User: What is the starting design, and how does it sit on its target, a cupin type-2 domain-containing protein?

Target: MSLIDFKSVAAAQAVAWKSTIVGEVGPARIKVLRMDAQAYEAEVHDYNEGLLVLDGRMMLEVGGETIVVEAGQMYLALAGTLHAVLPGSHGTLAIIDV

Starting antibody Fv: VH: QVQLLESGAELARPGASVKLSCKASGYTFTLYSIQWVRQRPGQGLEWIGAIDIKNGTTRYSQKFKGKATLTADTSSSTASMQLSSLASEDSAVYYCARWFHGIDYWGQGTSVTVSS VL: DIQMTQSPSSLSASLGGKVTITCKANQDIFGPVAWYQHKPGKGPRLLIYYAGRLASGISSRFSGSGSGRDYSFSISNLEPEDAATYYCLQSLGSIKTFGGGTKLEIK

This is the structural model for those sequences.
Amino acid sequence: MSLIDFKSVAAAQAVAWKSTIVGEVGPARIKVLRMDAQAYEAEVHDYNEGLLVLDGRMMLEVGGETIVVEAGQMYLALAGTLHAVLPGSHGTLAIIDV
Amino acid sequence: QVQLLESGAELARPGASVKLSCKASGYTFTLYSIQWVRQRPGQGLEWIGAIDIKNGTTRYSQKFKGKATLTADTSSSTASMQLSSLASEDSAVYYCARWFHGIDYWGQGTSVTVSS
Amino acid sequence: DIQMTQSPSSLSASLGGKVTITCKANQDIFGPVAWYQHKPGKGPRLLIYYAGRLASGISSRFSGSGSGRDYSFSISNLEPEDAATYYCLQSLGSIKTFGGGTKLEIK
């Protein structure tokens, strides 16, 4: 469908932090997941990743700093940037990557 | 296997500057920031500042702005701290350290003594 | 800079007992609090991060908790090697702040 309800798709997922592809725009994929308060393993990618918080907040460790990404904000994790999800997140996260 | 090897002890006069170095090995230097911490005799730990190795961004505790300057050289995997306008209260052991969820690896410490 | 008020500054306890140390921030900080053990002649050791997560290789006798401004750290079943100075460290945002430290003696 062309109308995408991110919150409804995220809420239907049985497993937190597991993304579902909901669309593509050119080479970019649009994904969504629901966040829970668990910590997640650190990641680094060779591509850019947009981490857009739709509601709630994401607790992120990047560059030795703790960043709170609030609803309506995106953290753009550039290629080669180690980032990790810390405890205390909740809500809906949209991901834009390739 | 992660190792942070700091430069040797420094003896300086008031008003001088010193440059401390911290050579990292055993991990990908650009993925982690380097923190600097000091401990004055009989005192607790004080956070000085940090440098993000990948992009060069520096942060300083308010107390150390103007006192400390942090740099890094990725080709030699070395982080450095310059301390300027030294005074007797700057006599301390200075540590470099790696950050991952907390300071997970510490250098051995560099003693700086400021005396006339 | 966020300030962390750590208490007590020192304490003494018996083998097999339990101690609790606290740190209070001067603003809400959302959990990024670590706890370190520092012994003379050794570098500090990370015990707990993000308020309550146990660092790799650290005994479950160590625990941490807290939210908002108030954070606590406990050692259960005290052993002689627990004699040390303990520090909290807050790391919200870009500036980090140590608490003043707590010297623990084992009797």

Reply: Every structure and outcome here is a prediction, with no measured affinity behind it. Numbering runs sequentially along each chain; antibody residues carry VH or VL, and unprefixed residues are the target's.

The Fv covers a site of strands and loops. At its polar center, VH W99 and VH H101 hydrogen-bond to E61, VH R59 forms a salt bridge with E65, and VL S91, VL G93 and VL K96 hydrogen-bond along G64 to T66. On the flanks, VH Y32 and VH F100 rest against L82, while VL Y50 covers L86 and P87.

User: What happens in the first trial, VL F30->A + VL Y50->F?

Reply: The pair is predicted to be harmless, and the start remains the best design so far. VL A30 gives up the contact with R57 and only grazes M59. VL F50 loses the hydrogen bond to the P87 backbone but keeps L86 and P87 and adds M59, so losses and gains may cancel.

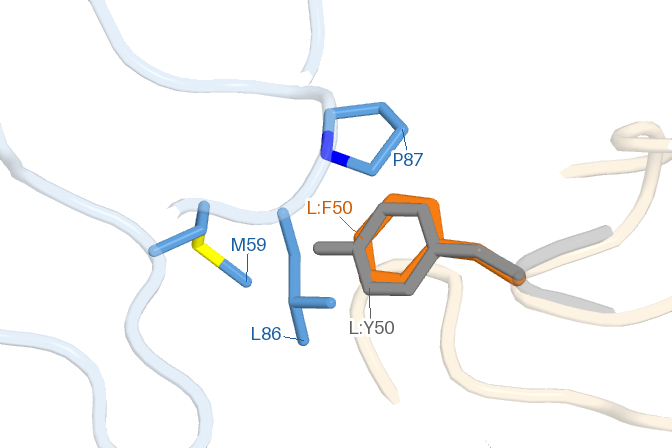
VL Y50->F near M59, L86 and P87, with the old side chain gray, the new one orange and target residues blue. The close-ups each come from a single predicted structure, whose polar contacts are dashed; the text counts only contacts that most of the models share.

User: What about VL P32->L?

Reply: Computed binding goes down. Leucine keeps proline's contact with T66 and reaches L86, while VH S33 gains a hydrogen bond to the G63 backbone. These gains don't explain the decline; perhaps proline's rigid ring helps shape CDR-L1.

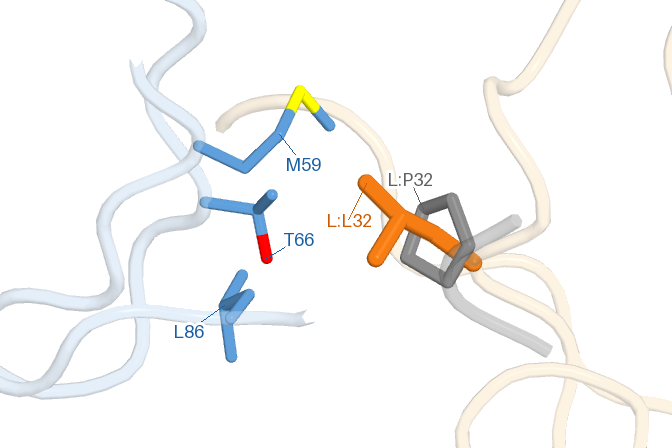
VL P32->L with M59, T66 and L86.

User: And VH Y32->W?

Reply: It is far inferior by the score. Tyrosine lies against L82, but with tryptophan the complex cannot be placed reliably. The larger ring system may not fit.

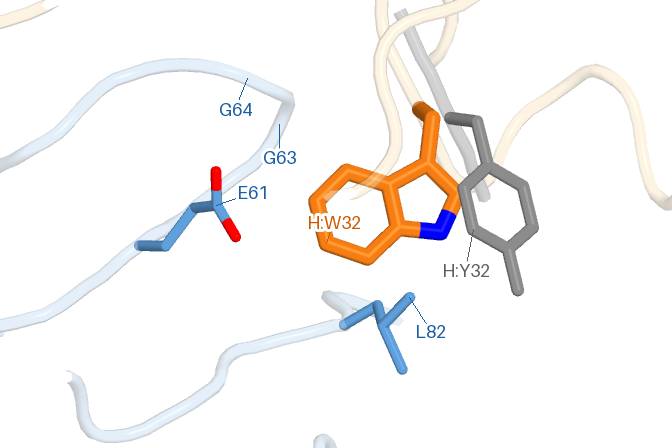
VH Y32->W with E61, G63, G64 and L82.

User: How does VH Y32->M + VH R59->F + VL R53->K fare?

Reply: It underperforms in silico. VH M32 still meets L82, and VH S33 gains a hydrogen bond to the G64 backbone. However, VH F59 replaces the E65 salt bridge with simple packing, and VL K53 only brushes A39 and P87, where arginine lay against P87. Losing the charge pair is a plausible cause, though no mutation is isolated.

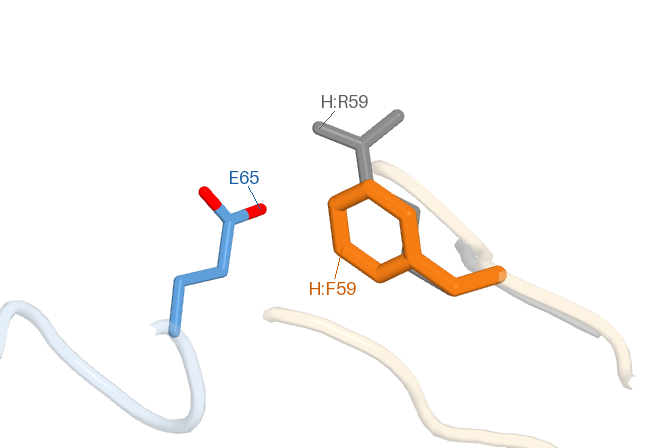
VH R59->F beside E65.

User: What does VL S91->K do?

Reply: Computed binding drops sharply, leaving no dependable pose. Serine hydrogen-bonds to T66 through the backbone, which lysine could also do, so the likely problem is accommodating a long, charged side chain.

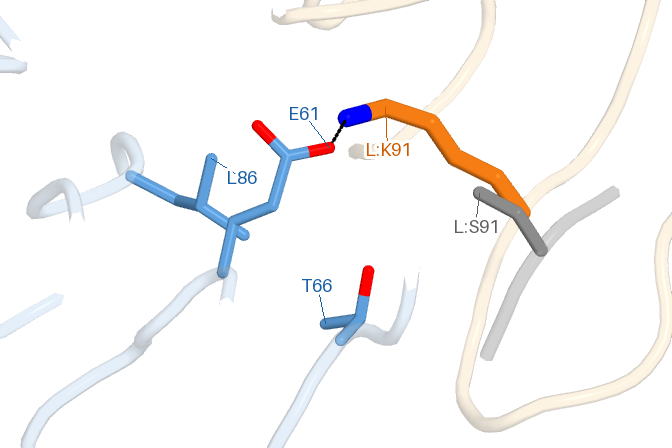
VL S91->K with E61, T66 and L86.

User: And VL P32->Q?

Reply: This variant is predicted to bind more weakly, although glutamine keeps the T66 contact and adds a hydrogen bond there, and VH S33 bonds to the G63 backbone. As with leucine, extra contacts may not repay the loss of proline.

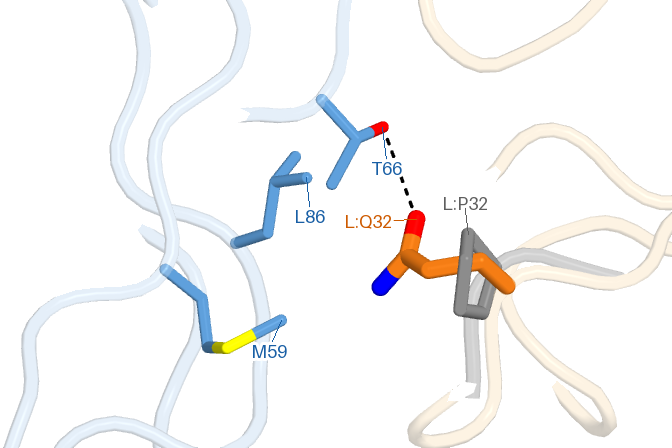
VL P32->Q with M59, T66 and L86.

User: What about VL P32->L + VL L92->F?

Reply: Computed binding is about level, so the start stays. VL L32 shifts from T66 to L86, and VL F92 settles against T66, which leucine only skimmed. VH S33 engages G63 and VH W99 packs against E61, but hydrogen bonds from VH H101 to E61 and VL G93 to T66 disappear. Since VL P32->L alone underperforms, phenylalanine seems to compensate.

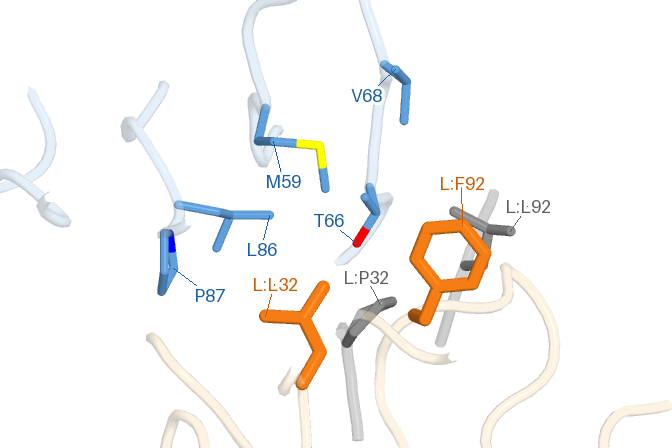
VL P32->L + VL L92->F with M59, T66, V68, L86 and P87.

User: And VL Y50->F + VL L92->F?

Reply: This pair is inferior by the score. VL F50 keeps L86 and P87 but loses the backbone hydrogen bond, while VL F92 leans on V68 instead of T66. The effect of VL F92 may depend on its neighbors.

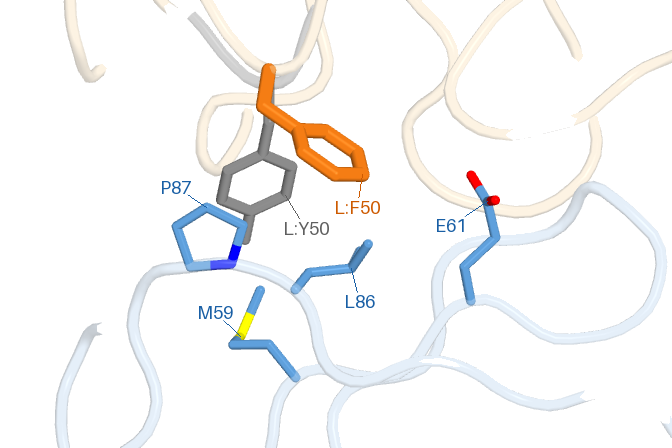
VL Y50->F with M59, E61, L86 and P87.

User: How about VL G93->D?

Reply: It is predicted to be very harmful, with no trustworthy placement of the Fv. Glycine pairs backbone to backbone with T66. That close approach may leave little room for a side chain, or require a conformation that suits glycine.

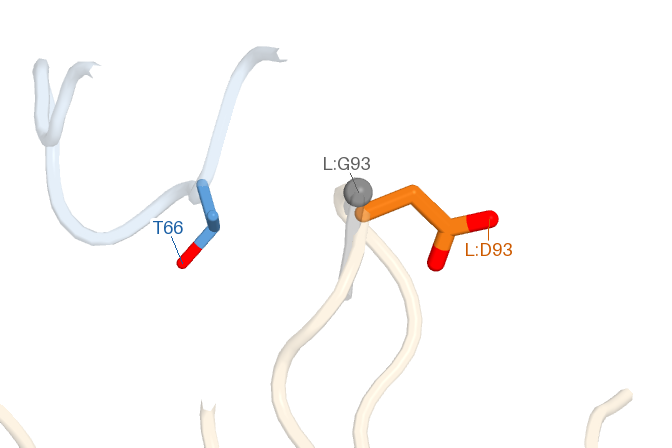
VL G93->D near T66, laid onto the earlier design's pose.

User: What comes of VH R59->K + VL S94->N + VL K96->R?

Reply: The variant underperforms badly in silico, and its pose is uncertain. The original residues supply the E65 salt bridge, packing against E65 and a hydrogen bond to the G64 backbone, respectively. Charge is preserved, so geometry probably matters, but no single mutation can be blamed.

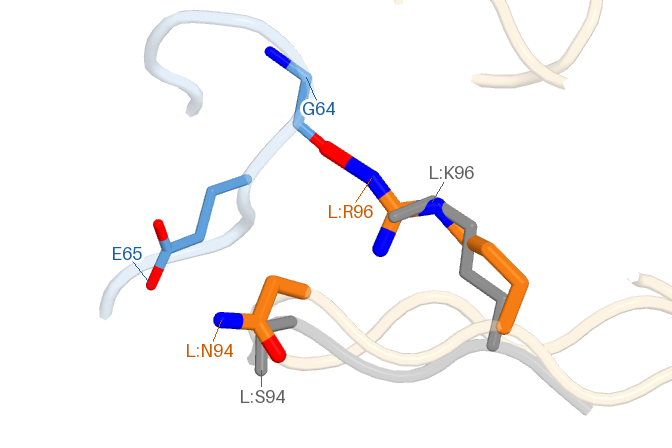
VL K96->R + VL S94->N with G64 and E65.

User: And VH L31->W + VL Y50->W?

Reply: It is predicted to bind more tightly and becomes the best design so far. VH W31 lies against V44 and L82, which leucine scarcely reached. VL W50 keeps L86 and P87, adds A39, and hydrogen-bonds to E61 instead of P87. VH K54 also gains a bond to the A79 backbone. Broad rings plausibly suit both hydrophobic flanks, though their contributions can't be separated.

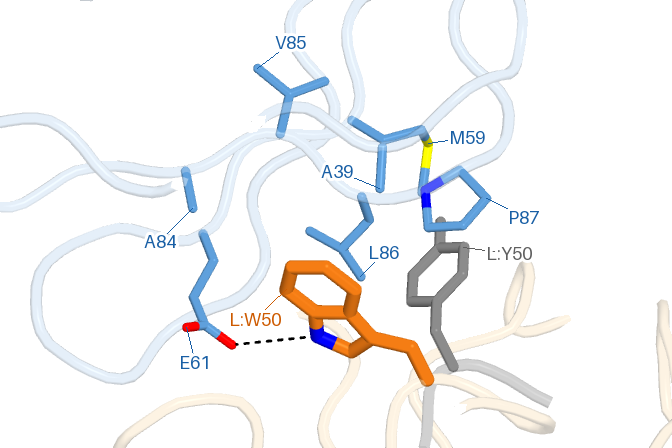
VL Y50->W with A39, E61, L86, P87 and neighbors.

User: On that design, what does VH Y32->G + VH D52->E + VL G93->E do?

Reply: Computed binding falls steeply, and no reliable complex emerges. The mutations remove a ring from L82, lengthen an acid that grazes G63, and put a side chain beside T66. The last echoes VL G93->D, but any could contribute.

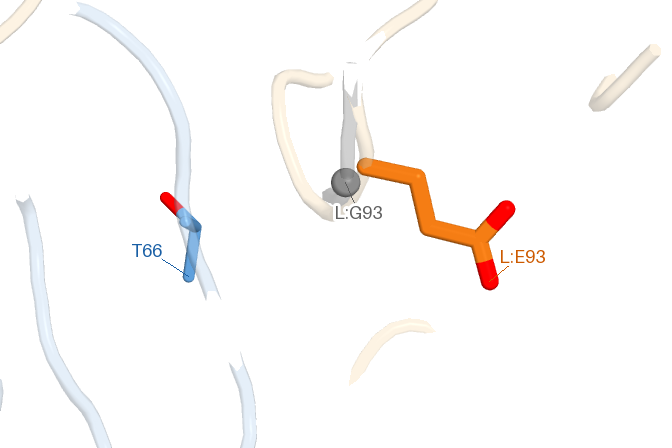
VL G93->E near T66, laid onto the earlier design's pose.

User: What about VH H101->N + VL R53->F?

Reply: It is far inferior by the score, with an unresolved binding position. VH H101 both hydrogen-bonds to and packs against E61, whereas VL R53 hardly reaches A39. That makes losing histidine the likelier cause, though this is unproven.

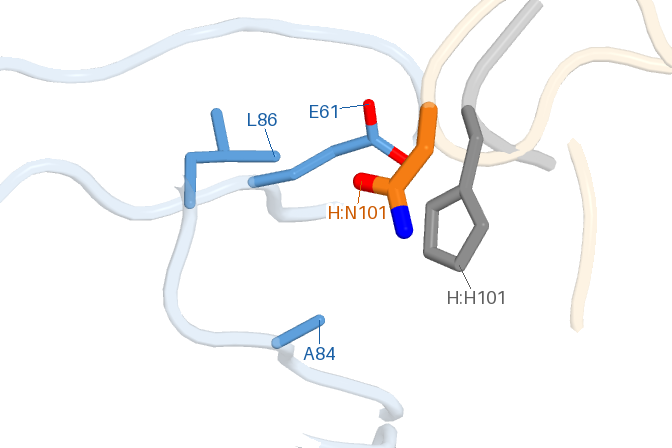
VH H101->N with E61, A84 and L86.

User: And VH D52->Y?

Reply: It outperforms in silico and is carried forward. Aspartate only skims G63, while tyrosine covers V62 and G63, and VH K54 gains contact with T81. VH H101 loses its packing against E61, and VL W50 its hydrogen bond there. Covering this uncharged patch with a ring, and perhaps removing an acid near an acidic site, seems to outweigh those losses.

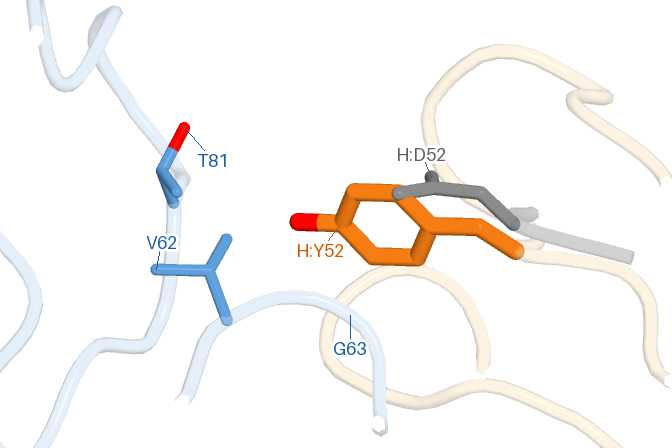
VH D52->Y with V62, G63 and T81.

User: How does VL F30->L + VL G93->T do?

Reply: The pair is predicted to be severely harmful, yielding no credible pose. VL F30 had rested on M59 and VL G93 had bonded to T66. Since VL F30->A was tolerated in another pair and every replacement of VL G93 accompanies a collapse, threonine is the stronger suspect.

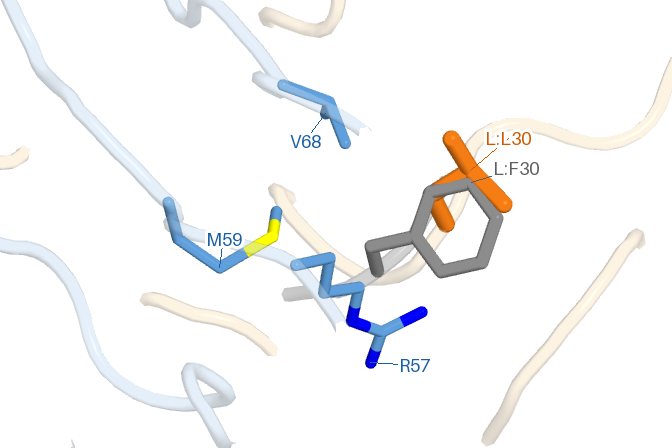
VL F30->L with R57, M59 and V68.

User: And VL P32->L + VL W50->F + VL L92->F?

Reply: Computed binding goes up, making this the best design so far. VL L32 adds L86 to its T66 contact, VL F50 retains A39, L86 and P87, and VL F92 spreads across M59, T66 and V68, where leucine made little contact. VL S94 trades packing for a hydrogen bond with E65, while VL G93 loses its bond to T66. Each new residue appeared in an earlier variant that underperformed, so they may fit only together, or alongside the VH changes.

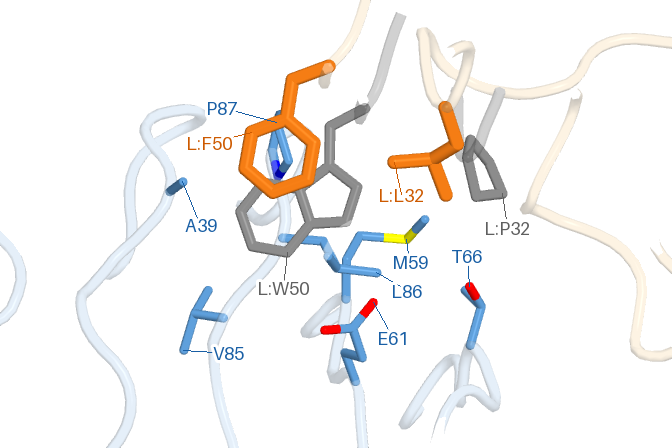
VL W50->F + VL P32->L with A39, T66, L86, P87 and neighbors.

User: Which design is best overall?

Reply: That one, which is far superior to the start by the score and has a confidently predicted interface. It carries VH L31->W + VH D52->Y + VL P32->L + VL Y50->F + VL L92->F.

Final design: VH: QVQLLESGAELARPGASVKLSCKASGYTFTWYSIQWVRQRPGQGLEWIGAIYIKNGTTRYSQKFKGKATLTADTSSSTASMQLSSLASEDSAVYYCARWFHGIDYWGQGTSVTVSS VL: DIQMTQSPSSLSASLGGKVTITCKANQDIFGLVAWYQHKPGKGPRLLIYFAGRLASGISSRFSGSGSGRDYSFSISNLEPEDAATYYCLQSFGSIKTFGGGTKLEIK

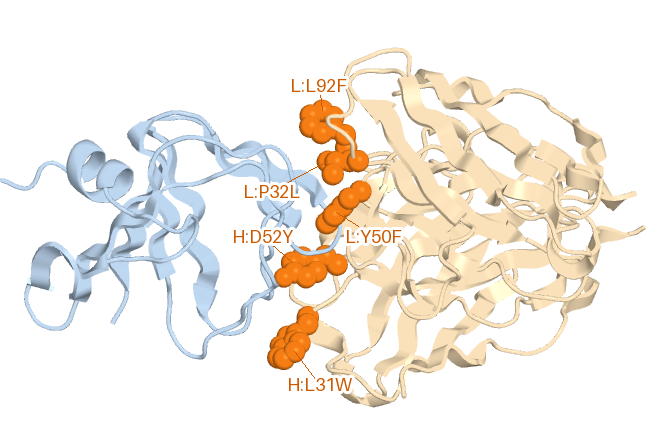
The final complex, target pale blue and binder pale orange, with side chains that differ from the start as orange spheres.

User: What does this target want from a binder?

Reply: The predictions favor a preserved polar center surrounded by aromatic and hydrophobic cover. In the center, they favor hydrogen-bond donors at VH W99 and VH H101 for E61, arginine at VH R59 and serine at VL S94 for E65, and lysine at VL K96 for the G64 backbone. Near T66, they favor small VL S91 and VL G93, even when glycine's hydrogen bond is absent.

Around this, they favor rings at VH W31, VH Y32 and VH F100 over L82, and at VH Y52 over V62 and G63. VL L32, VL F50 and VL F92 are favored as a set, covering M59, T66, V68, L86 and P87.

They disfavor tryptophan in place of VH Y32, lysine in place of VL S91, replacing VL G93, changing VL P32 alone, and combinations that disturb the partners of E61 and E65.